Reshaping a helical minibinder against a Methylosinus DUF3168 protein

The target was a DUF3168 domain-containing protein from Methylosinus, possibly a single domain of it: MSPFEALRNAIIAALQGNADIAAIVEAKIYDEIPRDARGDPSDAIAPYIYLGVLEWRRAEIGCHRSYDVSLAIHAVSTGFGRADIWRLHDAIVPALDLAELTLAGGHAATPLRCTAGGDTPALAAPKEVTVLLQTLLSDANP

The starting design was a 75-residue minibinder: NPSADNAREFFRLLDEYRYFVRQGFGSDELEEPMDQFDQAMEQLIERIPKDTALYRYARMLLDDFLARRRAARAQ

The site combined a mostly nonpolar patch on the target (Leu98, Ala108 through Pro111, and Leu136), nearby charges (Asp68, Glu100 and Arg113), and a loop running from Glu60 to His64. The binder covered it with its first and third helices. Every structure and every change in binding described here came from computation, not from measurement. Each variant was built on the current lead, at first the starting design, and compared with it.

The first substitution was A7Y, at a binder alanine in the first helix that rested on the target's Pro111. Predicted binding was severely impaired, and the variant was dropped. It had no reliable docked arrangement from which to read contacts. An alanine pressed against a proline ring may simply leave no room for a tyrosine.

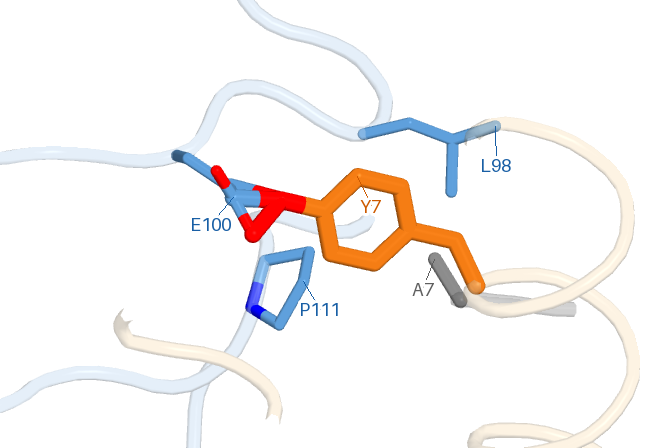
A7Y near the target's Leu98, Glu100 and Pro111, with the old side chain in gray, the new one in orange and target residues in blue. Here and below, any dashes link polar atoms that lie close in one sampled model; the text goes by what most predictions agree on, which may be fewer bonds.

One helical turn along, F11L replaced a phenylalanine that lay across the target's Leu98, Thr110, Pro111 and Arg113. The computed call was far better, and this became the current lead. Leucine kept to Pro111 and Arg113, and its backbone accepted a hydrogen bond from the latter. Elsewhere on the binder, Asp15 formed a salt bridge with Arg113, Phe10 reached Pro111 and Tyr17 met Ile61, although Tyr57 lost its hydrogen bonds to the target's backbone and Leu61 left Ile61. The smaller side chain probably let the first helix settle more snugly.

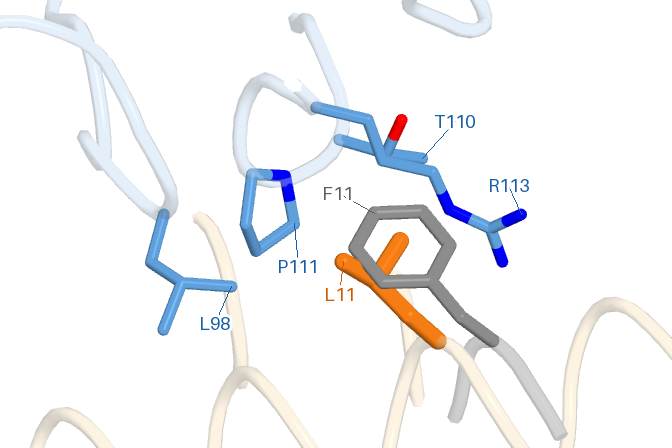
F11L with the target's Leu98, Thr110, Pro111 and Arg113.

A7R came paired with M60N. The binder's Ala7 now touched the target's Leu98 as well as Pro111, while Met60, in the third helix, only grazed Ser138. The current lead was predicted to remain the better binder by a wide margin. The variant found no convincing pose. Crowding at position 7 would fit the tyrosine result, but the asparagine could have contributed too.

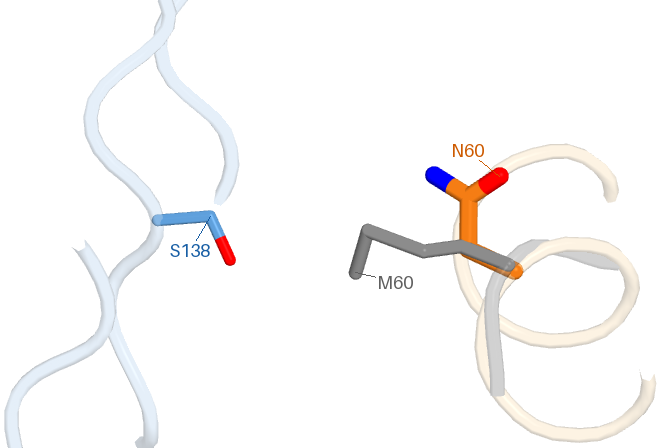
M60N beside the target's Ser138, with the variant overlaid on the earlier design's pose.

R18F changed the binder arginine that formed a salt bridge with the target's Asp68. In the model it hurt binding badly, and no dependable complex emerged. Phenylalanine offers a carboxylate neither a positive charge nor a hydrogen bond, so the loss of that pairing was the likely cause.

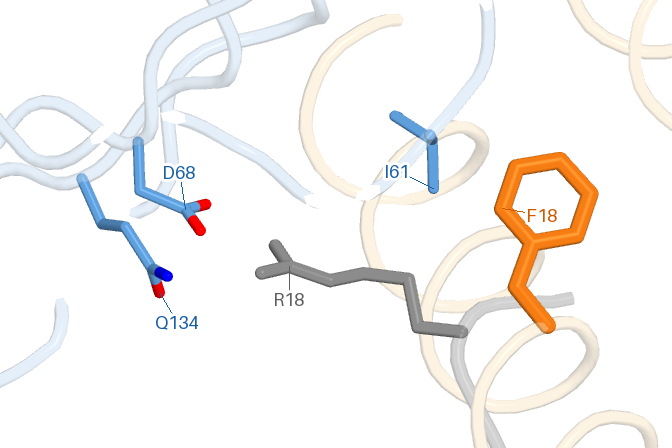
R18F among the target's Ile61, Asp68 and Gln134, superimposed on the earlier design's pose.

L54I and R68E were made together in the third helix. The binder's Leu54 sat against the target's Glu100 and Pro111, and Arg68 brushed Glu60, Ile61 and Gly62. Predicted binding was greatly impaired, with no trustworthy pose. A new negative charge near the target's Glu60 could have been repelled, though this variant could not separate the two changes.

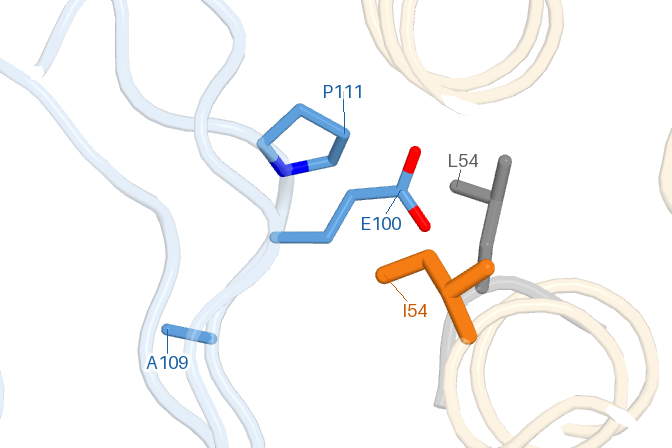
L54I with the target's Glu100, Ala109 and Pro111, the variant placed on the earlier design's pose.

L11Q and R18N put neutral amides in place of the binder leucine that met the target's Pro111 and Arg113, and the arginine that paired with Asp68. The prediction came out far worse, and the binder's placement was uncertain. Giving up a nonpolar contact or a salt bridge could each have been enough.

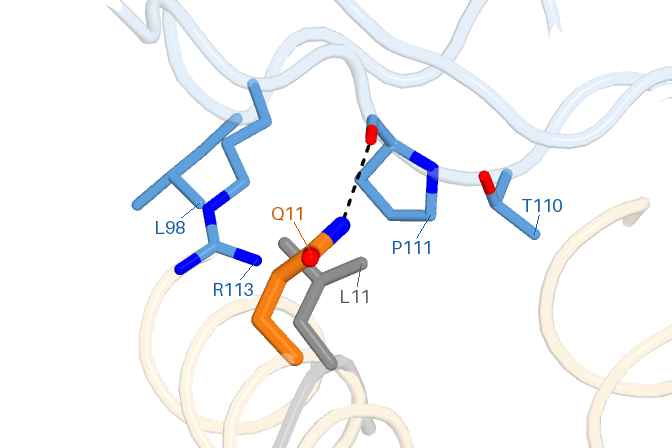
L11Q with the target's Leu98, Thr110, Pro111 and Arg113.

Y57H altered a binder tyrosine that spread over the target's Ala108, Ala109, Thr110, Leu136 and Ser138, hydrogen bonding to the serine. The variant was expected to roughly match the current lead, which stayed in place. Histidine kept that bond and the contacts with Ala108 through Thr110, but fell short of Leu136. The binder's Asp64 gained contact with Gly62, while Leu11 left Pro111 and Leu14 left Leu136. The smaller polar ring apparently did the essential part of the job.

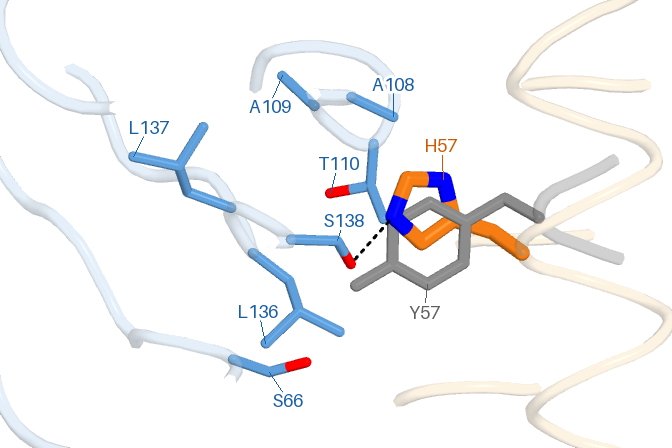
Y57H with the target's Ser66, Ala108 through Thr110, and Leu136 through Ser138.

A4F enlarged a binder alanine that only skimmed the target's Leu98. It hurt predicted binding and was set aside. The ring did pack against Leu98, and the binder's Asp64 met Gly62, but Ser3 lost its hydrogen bond to the target's Glu100 and Leu14 lost Leu136. Accommodating a rigid ring may have nudged the helix away from more useful contacts.

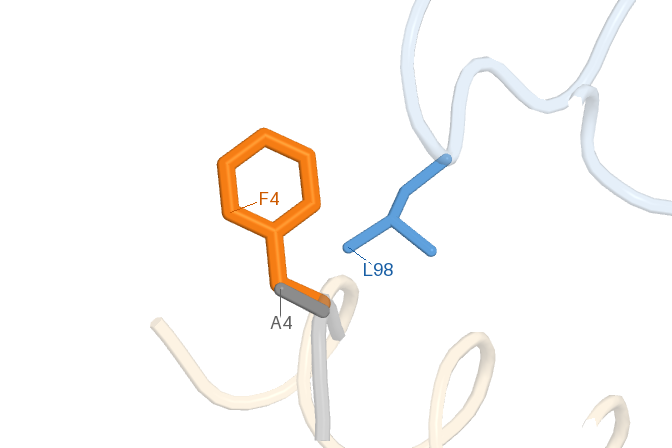
A4F beside the target's Leu98.

V21R was combined with L54Y. The binder's Val21 was only just in reach of the target's Glu60, and Leu54 lay on Glu100 and Pro111. Modelled binding was preserved at about the same level, so neither change was kept. Arg21 made a salt bridge with Glu60 and a hydrogen bond to its backbone, Tyr54 retained the leucine's partners, and the binder's Ala53 and Tyr57 picked up contacts nearby. Why this brought no gain was unclear, though exposed salt bridges often add little because water already satisfies both charges.

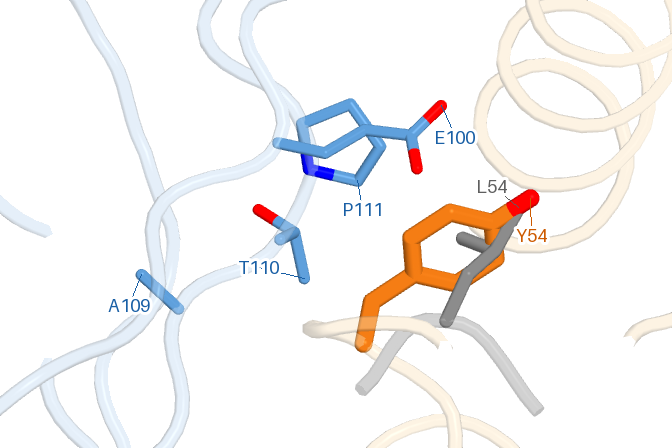
L54Y with the target's Glu100, Ala109, Thr110 and Pro111.

R18K exchanged one positive side chain for another at the binder's salt bridge to the target's Asp68. The computed verdict was worse, and arginine stayed. Lysine still formed the bridge, so the contacts alone did not explain the drop. Arginine's longer reach and flat guanidinium group, which can engage both carboxylate oxygens, may suit this spot better.

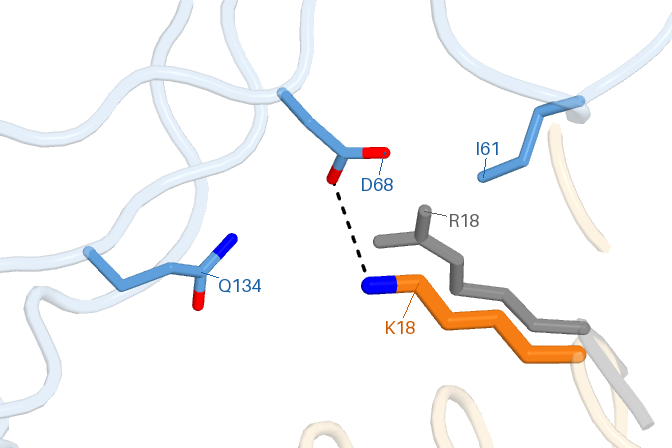
R18K with the target's Ile61, Asp68 and Gln134.

L54I was then tried alone, at the binder leucine touching the target's Glu100 and Pro111. It was predicted to bind about as well as the current lead and was not adopted. Isoleucine kept Glu100 and gave up Pro111 at no evident cost. That pointed to R68E, alone or in combination, as the cause of the earlier pair's collapse.

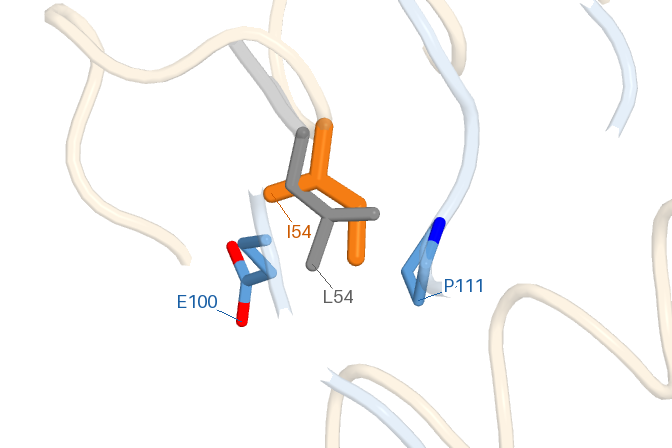
L54I with the target's Glu100 and Pro111.

Y17F and Y57H changed the binder tyrosine resting on the target's Ile61 and the one spanning Ala108 through Thr110, Leu136 and Ser138. Together they helped binding in the model, and both entered the current lead. Phe17 stayed on Ile61, and His57 made the same contacts as when tried alone. Since Y57H by itself had been neutral, the gain probably came from Y17F or from the pairing. A ring without a hydroxyl may sit more comfortably against isoleucine.

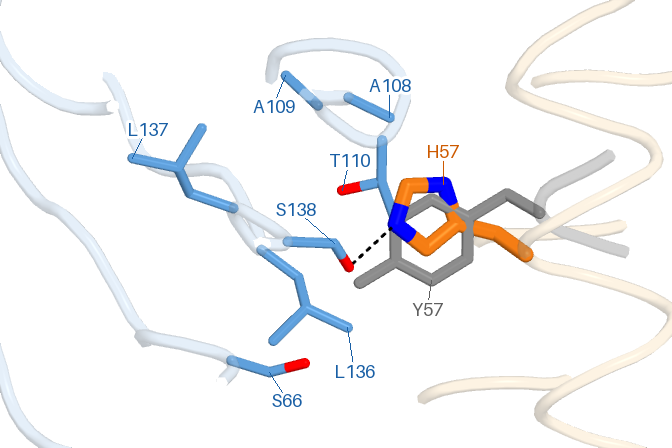
Y57H with the target's Ser66, Ala108, Ala109, Thr110, Leu136, Leu137 and Ser138.

H57N replaced that new binder histidine, which covered the target's Ala108 through Thr110 and hydrogen bonded to Ser138. Predicted binding was essentially preserved, and histidine remained. Asparagine bonded to the backbone of Ala109 instead and still touched Thr110, while the binder's Arg18 met Ile61 and Leu54 met Glu100. One polar anchor seemed to stand in for another.

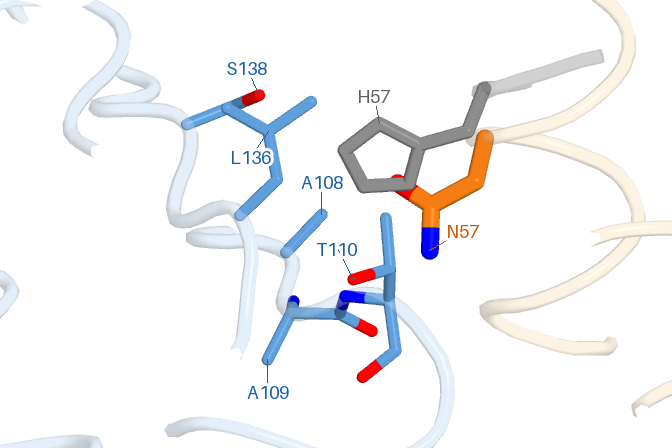
H57N with the target's Ala108, Ala109, Thr110, Leu136 and Ser138.

Next door, R56F replaced a binder arginine that hovered at the edge of the target's Gly106, His107 and Ala108. The prediction was better, making this the current lead. The phenylalanine packed against His64 and Ser138, and the binder's His57 now pressed on Leu136 and Ser138 too. A flexible, scarcely engaged side chain had become a flat packing surface, which likely also helped seat its neighbor.

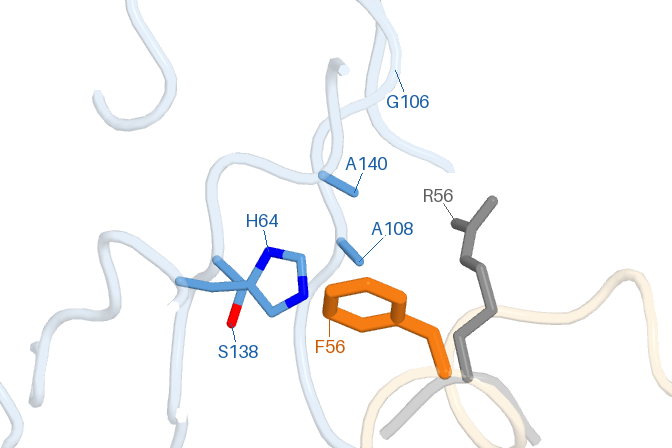
R56F with the target's His64, Gly106, Ala108, Ser138 and Ala140.

A53T modified a binder alanine lying against the target's Ala108. The current lead was expected to stay the better binder. Threonine still touched Ala108, but the binder's Arg8 lost Leu98 and His57 lost Leu136. A branched side chain, which is also less at home in a helix, may have shifted a close fit.

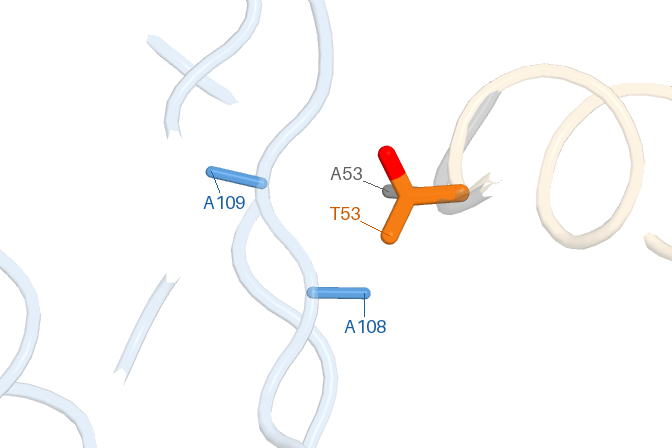
A53T with the target's Ala108 and Ala109.

H57N returned alongside M60Y. By now the binder's His57 touched the target's Ala108 through Thr110, Leu136 and Ser138, and Met60 lay on Ile61 and His64. The pair hurt computed binding and was discarded. Asn57 again bonded to the Ala109 backbone, and Tyr60 kept His64 but not Ile61. The binder's Ala53 and Phe56 also lost Ala108 and Ser138, respectively. The tyrosine was a plausible culprit, but H57N had been neutral only before Phe56 arrived, so neither could be cleared.

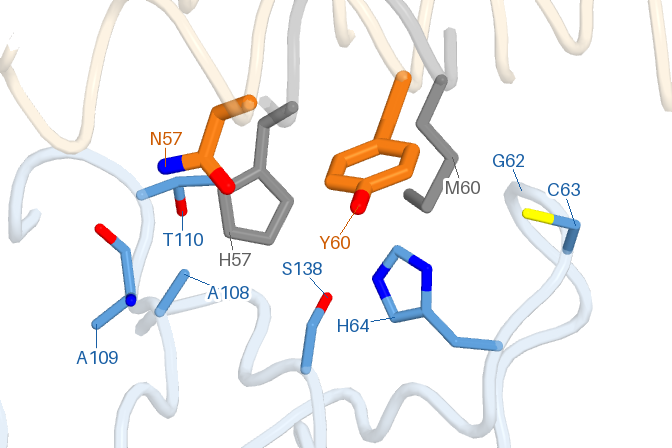
H57N and M60Y with the target's Gly62 through His64, Ala108 through Thr110, and Ser138.

S3K and A4R added positive charges near the binder's N-terminus, where Ser3 hydrogen bonded to the target's Glu100 and Ala4 had no consistent partner. Predicted binding was improved, and both were carried forward. Lys3 lay against Glu100, while Arg4 packed on Leu98 and hydrogen bonded to the backbone of Asp97. Both charges plausibly suited this acidic loop, and arginine could bend and donate a hydrogen bond where phenylalanine could not. Their separate contributions remained unknown.

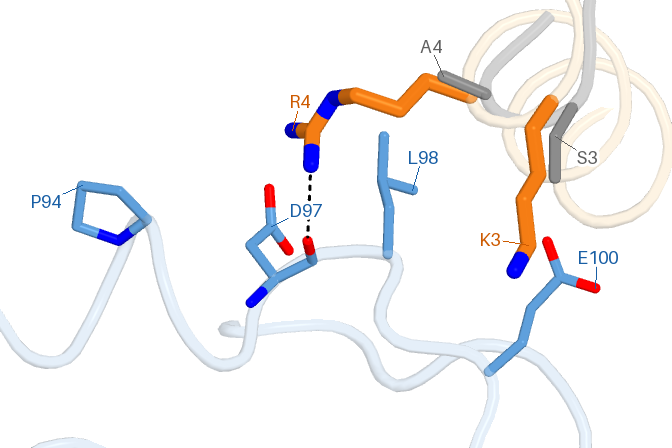
S3K and A4R with the target's Pro94, Asp97, Leu98 and Glu100.

That variant was the best overall, with a confidently modelled interface and far better predicted binding than the start. It carried S3K, A4R, F11L, Y17F, R56F and Y57H: NPKRDNAREFLRLLDEFRYFVRQGFGSDELEEPMDQFDQAMEQLIERIPKDTALYFHARMLLDDFLARRRAARAQ

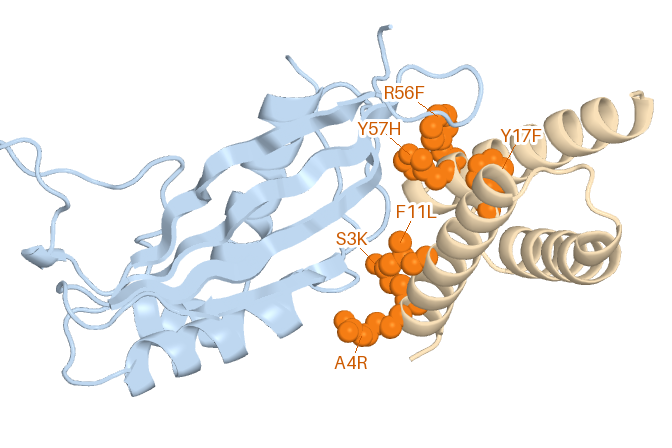
The final complex, with the target in pale blue, the binder in pale orange and side chains that differ from the start as orange spheres.

Against this target, the predictions favor a compact nonpolar center on the binder's first helix, with alanine at 7 and leucine at 11 over the target's Pro111. Around it they favor complementary charges: arginine specifically at 18 for the target's Asp68, Asp15 facing Arg113, and the lysine and arginine pair at 3 and 4 beside Asp97 and Glu100. Phenylalanine at 17 appears to suit the target's Ile61.

On the third helix, they favor alanine at 53 against the target's Ala108, phenylalanine at 56 against His64 and Ser138, and a hydrogen-bonding side chain such as histidine at 57. Position 54 appears tolerant, while Met60 and Arg68 are safest left alone, though each was changed only in a pair. The predictions argue against bulk at 7, phenylalanine at 4 or 11, threonine at 53, replacing Arg18, and probably a negative charge near the target's Glu60.